# Design review: a minibinder for ATP synthase subunit delta

The target is ATP synthase subunit delta from Bacteroidota, or possibly one domain of it.

Target sequence: MNTARIAVRYAKALFDLALEKNAVNGVYRDMKNISLLCTMDEVKSVISNPVIPLQKRKDAIIALAGDGADKLTINFIDLIFTHGRGEYLAAAARNFMDLTRRHRGIRQVTLTTAVPVSGEMKREMAALLDDQDPGKIEFNEQTDKSIIGGFILRVDDSYIDASVRNRLNRFRKEFSLAGYAE

Starting binder sequence: MRKEAIREALRVYREYEAAGDSKKAYDEMFEVLEEAGFSKLEQLKLGLIAKEGNETDEEIERMFE

Computed backbone of the complex, before any changes:
């Protein structure tokens, strides 16, 4: 089965056009949403069920994409379903997101904390980073109790050590040097 | 020559789309482009543009230069 080739071709066509229309960010948002929706059993059932007429399957997916979806996203859903390739929609969405990441250069971001951050805080941080530079951030989370508290943020080769461990080490150094100077 | 093929493909698409046969609109458009030597990628790209319907033929032709 050559599912990857078909999905890649559709994704590349969409990506090339989105670039020309300055719509990559909007279409990326839509492809991200579609990719998530396609993990749901209910959506998979609609896409792959031959009993459901093609037009109804297409209309259902367009409705799920939402009123805020880029017109190019809507046209893409129409084309892929009308051309009989609707089962590749999820893979095409993932490939579009990969193309966006490669085009823009993916930056590695690692957050290290002493205790696991809440899911809400994690989502807020990821959203803030993604909003400034959509699709350019690969966000990784680590827990390291040895930092005691605070955080260490690494972006590629640069980092900020705002941990309690670092603050205590700097304090010890300053205290030790002040002791010698006395 | 590529411009002429793009114009004929768009004309065929619009004719069948107006007639309510979207599958045939794409099939006939892609056949025109295939015969003119357009790649599969270029064919899909034009299919997306044609559905939108907002560009002039000249604007579309520039996208394929």
């Amino acid at each position: 089965m050559n599912t990857a080739r078909i999905a890649v071709r559709y994704a590349k066509a969409l990506f090339d056009l989105a670039l020309e229309k300055n719509a990559v960010n909007g279409v990326y948002r839509d492809m991200k949403n579609i990719s998530l929706l396609c993990t749901m059993d209910e959506v998979k059932s609609v896409i792959s069920n031959p009993v459901i007429p093609l037009q109804k399957r297409k209309d259902a997916i367009i409705a799920l994409a939402g009123d805020g979806a880029d017109k190019l996203t809507i046209n893409f859903i129409d084309l892929i379903f009308t051309h009989g390739r609707g089962e590749y929609l999820a893979a095409a969405a993932r490939n579009f997101m990969d193309l966006t990441r490669r085009h823009r250069g993916i930056r590695q971001v690692t957050l290290t904390t002493a205790v696991p951050v809440s899911g809400e805080m994690k989502r807020e941080m990821a959203a803030l980073l993604d909003d400034q530079d959509p699709g350019k951030i690969e966000f990784n989370e680590q827990t390291d109790k040895s930092i005691i508290g605070g955080f260490i943020l690494r972006v590629d080769d640069s980092y900020i050590d705002a941990s309690v461990r670092n603050r205590l080490n700097r304090f010890r150094k300053e205290f030790s040097l002040a002791g010698y100077a006395e | 020559m590529r411009k002429e093929a793009i114009r004929e493909a768009l004309r065929v698409y619009r004719e069948y789309e107006a007639a309510g046969d979207s599958k045939k609109a794409y099939d006939e458009m892609f056949e025109v482009l295939e015969e003119a030597g357009f790649s599969k990628l270029e064919q899909l790209k034009l299919g997306l543009i044609a559905k939108e319907g907002n560009e002039t033929d000249e604007e579309i032709e520039r996208m394929f230069e």

All structures and binding effects described here are computed predictions, not measurements.

## 1. Tyr26Trp, Lys45Tyr, Leu48His

The starting design serves as the current lead. Its Tyr26, on helix 2, hydrogen-bonds to target Asp78. On binder helix 3, Lys45 forms a salt bridge with target Glu20, and Leu48 sits among target Leu14, Leu17, Asn75, Phe76 and Leu79.

Carrying Tyr26Trp, Lys45Tyr and Leu48His, the binder is predicted to be severely impaired in binding relative to the current lead. No reliable pose emerges. A polar histidine plausibly suits this largely hydrophobic patch poorly, though any of the mutations could be responsible.

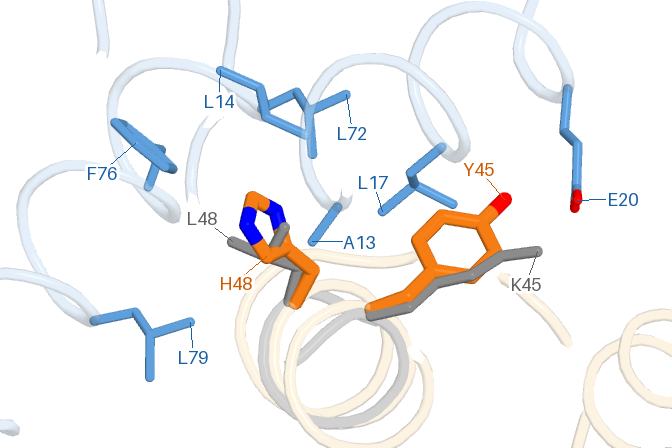
Leu48His and Lys45Tyr overlaid on the lead's pose near target Leu17, Glu20 and Phe76, with old side chains gray, new ones orange and target residues blue. Throughout, dashed lines are the polar contacts of just the one model drawn; only those that persist from model to model count as bonds in the text.

## 2. Met1Ser, Leu44Ala, Met63Lys

Binder Met1 makes no lasting contact, Leu44 on helix 3 rests against target Arg9 and Tyr10, and Met63 on helix 4 meets target Glu20.

Placed in the current lead, Met1Ser, Leu44Ala and Met63Lys shift predicted binding very unfavorably. The variant cannot be positioned with confidence. Lost nonpolar contact is a possible cause, but the individual effects are not separable.

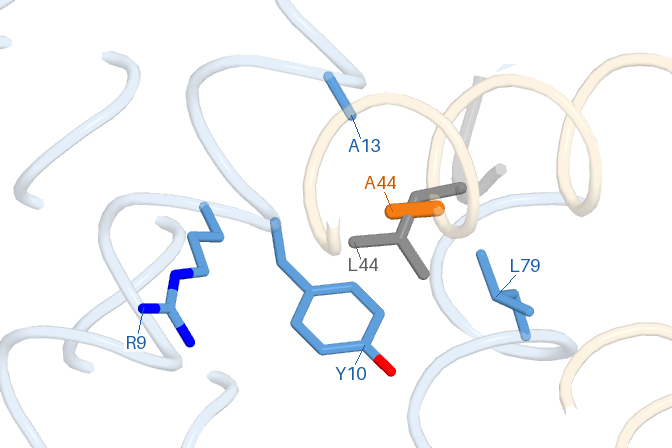
Leu44Ala beside target Arg9, Tyr10, Ala13 and Leu79.

## 3. Asp27Ile, Lys45Trp, Glu55Gln

Binder Asp27, on helix 2, grazes target His83. Binder Lys45 and the loop residue Glu55 pair with target Glu20 and Lys21, respectively.

With Asp27Ile, Lys45Trp and Glu55Gln, the binder is expected to rank far below the current lead. Its pose is uncertain. Neither salt bridge can survive a neutral replacement, which may contribute to the decline.

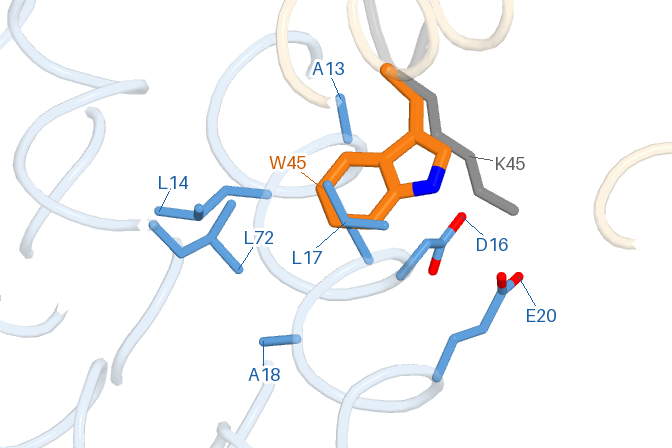
Lys45Trp overlaid on the lead's pose near target Asp16, Leu17 and Glu20.

## 4. Phe30Trp, Leu48Glu, Glu52Thr

Binder Phe30, on helix 2, lies against target Leu79 and His83. On binder helix 3, Leu48 fills the hydrophobic patch, while Glu52 bridges to target Lys21 and touches target Lys71.

Together, Phe30Trp, Leu48Glu and Glu52Thr strongly disfavor modelled binding. There is no dependable structure to inspect, but the cost of burying a carboxylate among leucines is a reasonable suspect.

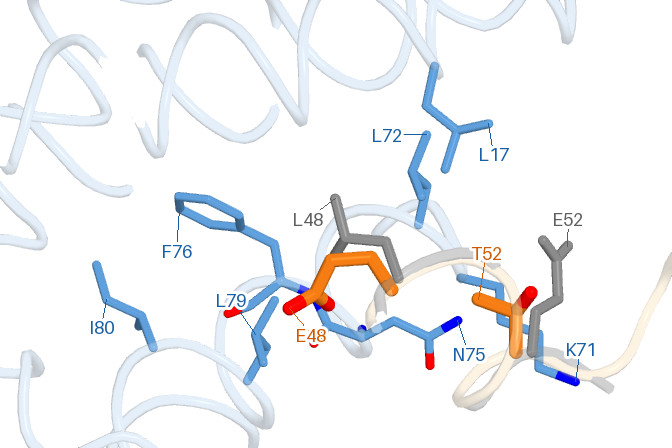
Leu48Glu and Glu52Thr overlaid on the lead's pose near target Leu17, Lys71, Phe76 and Leu79.

## 5. Lys45Asn, Leu48Met, Lys51Tyr

These mutations all lie on binder helix 3. Lys45 pairs with target Glu20, Leu48 occupies the hydrophobic patch, and Lys51 touches target Asn75 while bridging to target Asp78.

The prediction is a far looser binder than the current lead, with no settled pose. Methionine keeps position 48 nonpolar, so losing the lysines may matter more, although a requirement for leucine's shape is also possible.

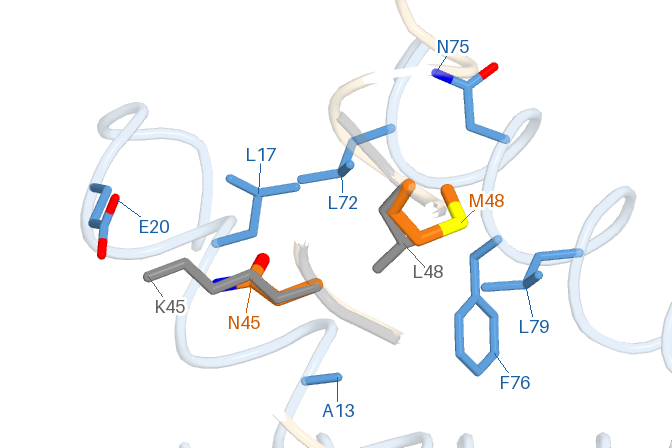
Leu48Met and Lys45Asn overlaid on the lead's pose near target Leu17, Glu20, Phe76 and Leu79.

## 6. Phe30Trp, Leu48Phe, Glu52Lys

Binder Phe30 and Leu48 share contact with target Leu79, and binder Glu52 complements the charge of target Lys21.

Carrying Phe30Trp, Leu48Phe and Glu52Lys, the binder is computed to bind far less well than the current lead. Its contacts cannot be assigned reliably. The larger rings may crowd the interface, and the new lysine would face positive target Lys21 and Lys71.

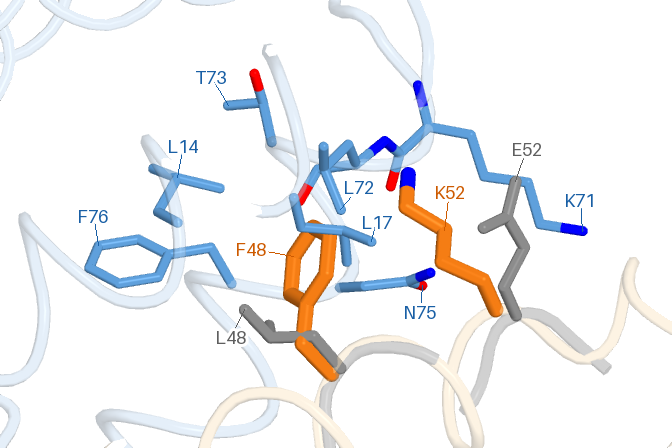
Leu48Phe and Glu52Lys overlaid on the lead's pose near target Leu17, Lys71, Leu72 and Phe76.

## 7. Tyr26Arg, Ile49Tyr, Glu52Trp

Binder Tyr26 engages target Asp78, Leu79 and Thr82. On binder helix 3, Ile49 touches target Leu17 and Glu52 pairs with target Lys21.

Introduced into the current lead, Tyr26Arg, Ile49Tyr and Glu52Trp shift predicted binding unfavorably. The binder docks elsewhere: its Arg26 bridges to target Glu124, its Tyr49 meets target Phe151, and its Trp52 lies against target Thr113, Val117, Met121 and Gly150. These contacts apparently do not make up for the original interface.

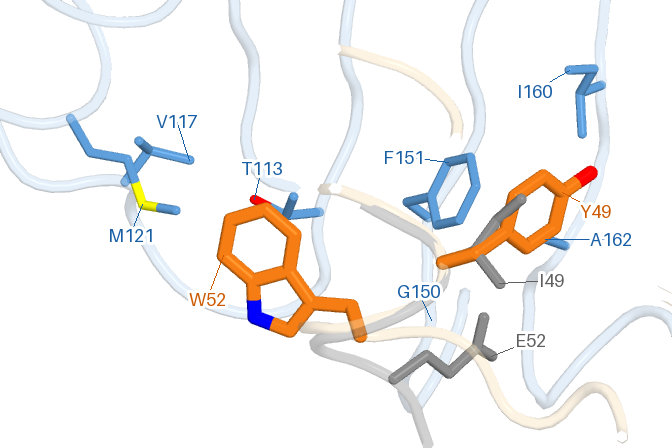
Glu52Trp and Ile49Tyr near target Val117, Met121 and Phe151, with the lead overlaid on the variant's pose.

## 8. Glu55Arg

Glu55Arg reverses the charge of the binder loop residue that pairs with target Lys21.

With this mutation, the binder is predicted to rank above the current lead, and it becomes the new lead. Binder Arg55 bridges to target Glu20, while binder Lys45 switches from that glutamate to target Asp16. Binder Glu52 gains packing against target Lys21, though binder Leu48 loses touch with target Leu14 and Asn75. Pairing both acidic target residues probably accounts for the gain.

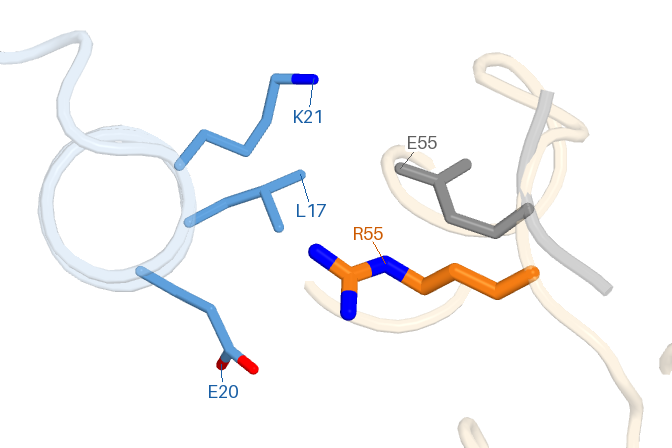
Glu55Arg beside target Leu17, Glu20 and Lys21.

## 9. Met63Glu

Binder Met63 rests against target Glu20.

Met63Glu disfavors computed binding relative to the current lead. The new carboxylate sits close to that of target Glu20, so charge repulsion is the likely reason.

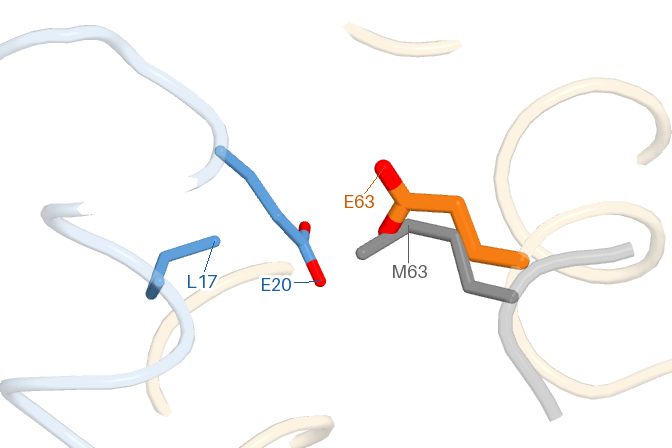
Met63Glu beside target Leu17 and Glu20.

## 10. Tyr26Phe

Tyr26Phe removes the hydroxyl from a binder residue that hydrogen-bonds to target Asp78 and lies against target Leu79 and Thr82.

This variant is predicted to bind much more loosely than the current lead. The ring keeps its packing partners, but the hydrogen bond is gone. Because the chemical change is so small, the result points to that bond as an important anchor.

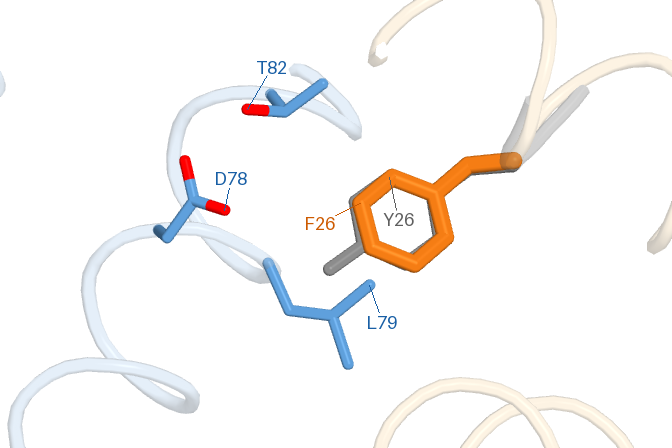
Tyr26Phe beside target Asp78, Leu79 and Thr82.

## 11. Lys45Met

Binder Lys45 now lies along target Ala13 and Asp16, forming a salt bridge with the latter.

Carrying Lys45Met, the binder shows greatly impaired modelled binding compared with the current lead, and no trustworthy pose. Methionine offers similar length without the charge, suggesting that the amine matters beside target Asp16 and Glu20.

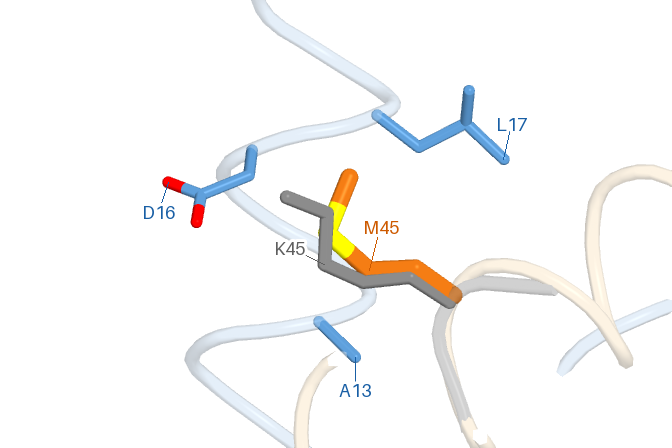
Lys45Met beside target Ala13, Asp16 and Leu17.

## 12. Leu41Asp, Leu44Ala, Met63Glu

On binder helix 3, Leu41 touches target Lys12 and Ala13, and Leu44 touches target Arg9 and Tyr10. Binder Met63 meets target Glu20.

Placed in the current lead, Leu41Asp, Leu44Ala and Met63Glu shift predicted binding sharply for the worse, leaving the pose unresolved. Met63Glu is unfavorable alone in variant 9, and removing both leucines may add a packing penalty in this background.

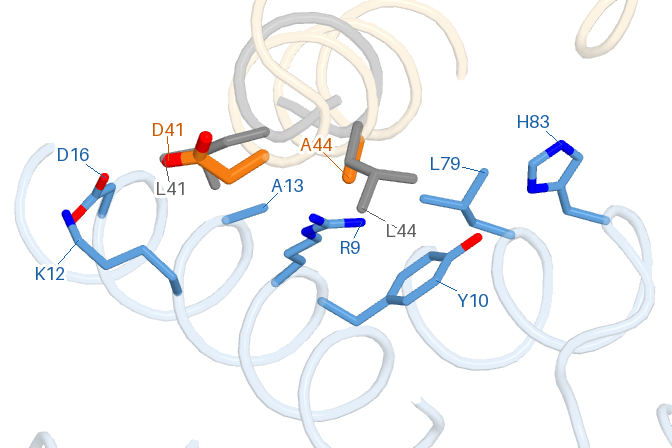
Leu41Asp and Leu44Ala beside target Arg9, Tyr10, Lys12 and Asp16.

## 13. Lys23Thr, Phe30Met, Leu41Trp

On binder helix 2, Lys23 brushes target Thr82, and Phe30 contacts target Leu79 and His83. Binder Leu41 meets target Lys12 and Ala13.

With Lys23Thr, Phe30Met and Leu41Trp, the binder is expected to fall far below the current lead. No clear docking geometry results. Tryptophan may be too bulky at position 41, or the ring at position 30 may be needed.

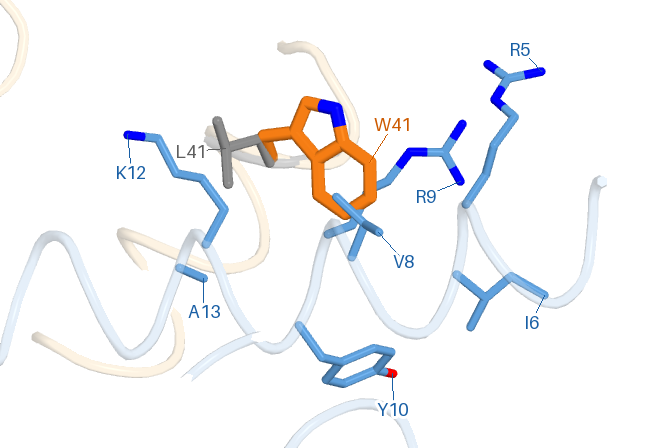
Leu41Trp overlaid on the lead's pose near target Arg9, Lys12 and Ala13.

## 14. Asp27Tyr, Phe30Leu, Lys40Gln

Binder Asp27 only skims target His83, which binder Phe30 contacts along with target Leu79. Binder Lys40, on helix 3, lies against target Arg9.

In combination, Asp27Tyr, Phe30Leu and Lys40Gln heavily disfavor predicted binding. The placement is too uncertain to explain why. Disturbed packing around target His83 is one possibility.

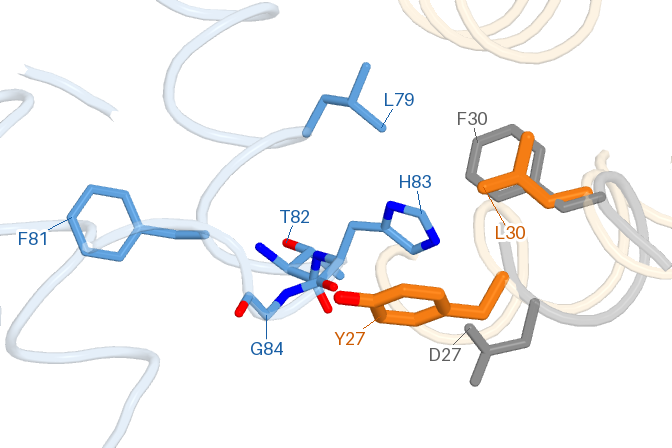
Asp27Tyr and Phe30Leu overlaid on the lead's pose near target Leu79, Thr82 and His83.

## 15. Lys40Leu, Leu41Asp, Leu44Ala

Binder Lys40 meets target Arg9, binder Leu41 meets target Lys12 and Ala13, and binder Leu44 meets target Arg9 and Tyr10.

The prediction is a far tighter binder than the current lead, and all three mutations are carried forward. Binder Leu40 spreads across target Ile6, Arg9 and Tyr10. Binder Asp41 bridges to target Arg9 and touches target Lys12, despite sitting near the like charge of target Asp16. Binder Ala44 retains contact with target Tyr10. Elsewhere, binder Leu48 trades target Ala13 for target Leu14 and Leu72, binder Tyr26 reaches target His83, and binder Lys45 loses its salt bridge.

Variant 12 also contains Leu41Asp and Leu44Ala, so the difference lies in adding Lys40Leu, keeping Met63, or both. Plausibly, Leu40 restores nonpolar packing and removes a positive charge beside target Arg9, letting Asp41 pair with it.

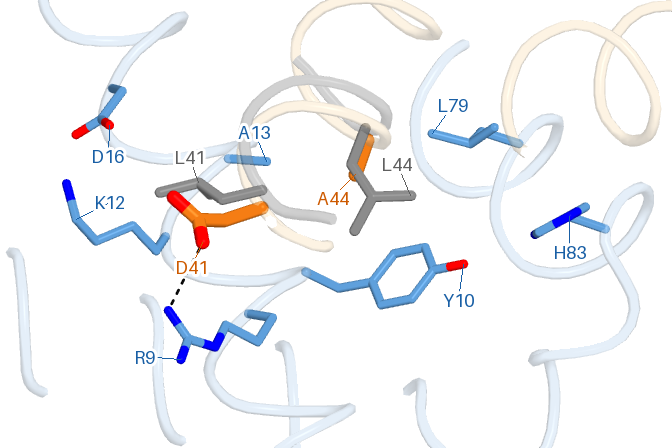
Leu41Asp and Leu44Ala beside target Arg9, Tyr10, Lys12 and Asp16.

## 16. Tyr26Asn

Binder Tyr26 hydrogen-bonds to target Asp78 and now contacts target Leu79, Thr82 and His83.

Carrying Tyr26Asn, the binder is predicted to be much weaker than the current lead. Its Asn26 reaches only target Thr82, forming a hydrogen bond there. Binder Gln43 gains a hydrogen bond to target His83, but binder Asp41 and Lys45 lose packing contacts. Taken with Tyr26Phe, this suggests that position 26 needs both a hydrogen-bond donor and the reach to deliver it to target Asp78.

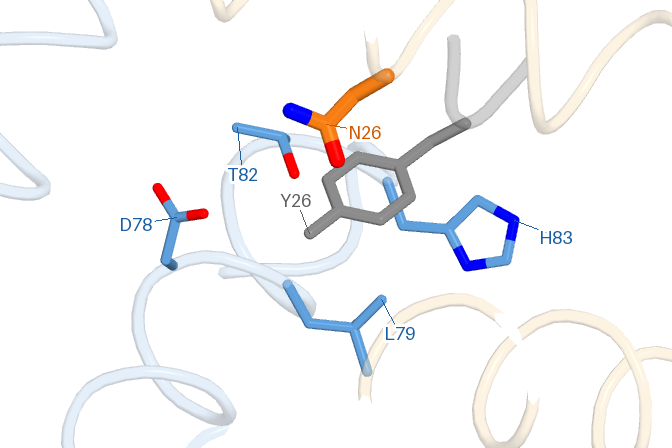
Tyr26Asn beside target Asp78, Leu79, Thr82 and His83.

## 17. Met1Ser, Ser22Asp, Gly47Ala

Binder Ser22, on helix 2, lightly touches target Thr82. Neither binder Met1 nor Gly47, on helix 3, makes a consistent contact.

Added to the current lead, Met1Ser, Ser22Asp and Gly47Ala shift computed binding favorably, and all are kept. Binder Ala47 now rests on target Leu79, binder Ser1 remains unengaged, and binder Asp22 sits near the like charge of target Asp78. Alanine's added packing and helix preference offer the likeliest explanation, although no variant isolates it.

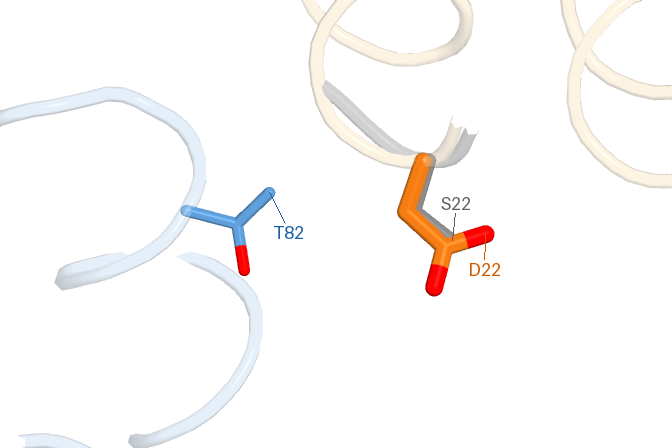
Ser22Asp beside target Thr82.

## 18. Lys45Tyr, Lys51Asn, Glu52Trp

Binder Lys45 lies against target Ala13 and Asp16. Binder Lys51 and Glu52 form salt bridges with target Asp78 and Lys21, respectively.

With Lys45Tyr, Lys51Asn and Glu52Trp, the binder is predicted to rank far below the current lead and lacks a convincing pose. Lost charge pairing and added aromatic bulk may both contribute.

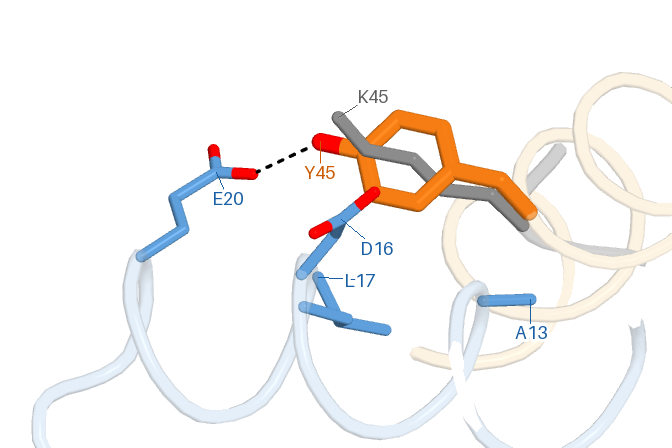
Lys45Tyr beside target Ala13, Asp16, Leu17 and Glu20.

## The final design

Variant 17 is the overall best, with a confidently modelled interface and far better predicted binding than the start. It carries Met1Ser, Ser22Asp, Lys40Leu, Leu41Asp, Leu44Ala, Gly47Ala and Glu55Arg.

Final binder sequence: SRKEAIREALRVYREYEAAGDDKKAYDEMFEVLEEAGFSLDEQAKLALIAKEGNRTDEEIERMFE

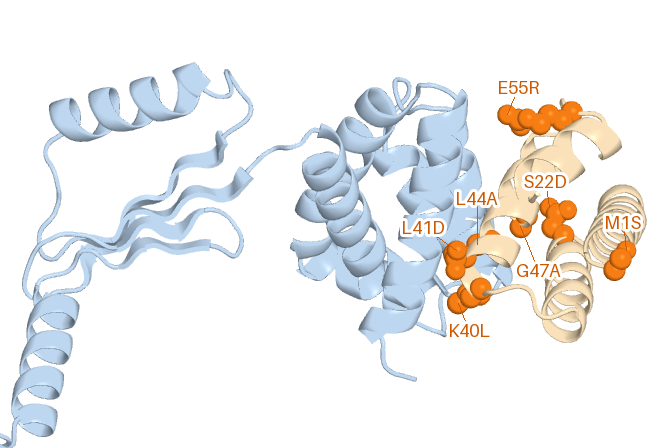
The whole final complex, with the target pale blue, the binder pale orange and side chains that differ from the start as orange spheres.

## What this target wants from a binder

The predictions favor a nonpolar center, with binder Leu48 among target Leu14, Leu17, Leu72, Phe76 and Leu79, supported by binder Phe30, Ala47 and Ile49. Every variant replacing Leu48 or Phe30 fares far worse, though always with other mutations present. Around target Ile6, Arg9 and Tyr10, the favored binder set is a hydrophobic Leu40, an acidic Asp41 and a small Ala44, taken together.

Single mutations support tyrosine at binder position 26, hydrogen-bonded to target Asp78, and positive side chains at binder positions 45 and 55, near target Asp16 and Glu20. Neither of those positive residues keeps its salt bridge in the final model, so their exact pairing is less certain. The bridges from binder Lys51 to target Asp78 and from binder Glu52 to target Lys21 appear in both the starting and final designs.

The predictions argue against removing the hydroxyl or shortening the side chain at binder position 26, neutralizing position 45, or placing an acid at position 63. They also discourage changing several central contacts at once, especially by trading charged residues for large aromatics.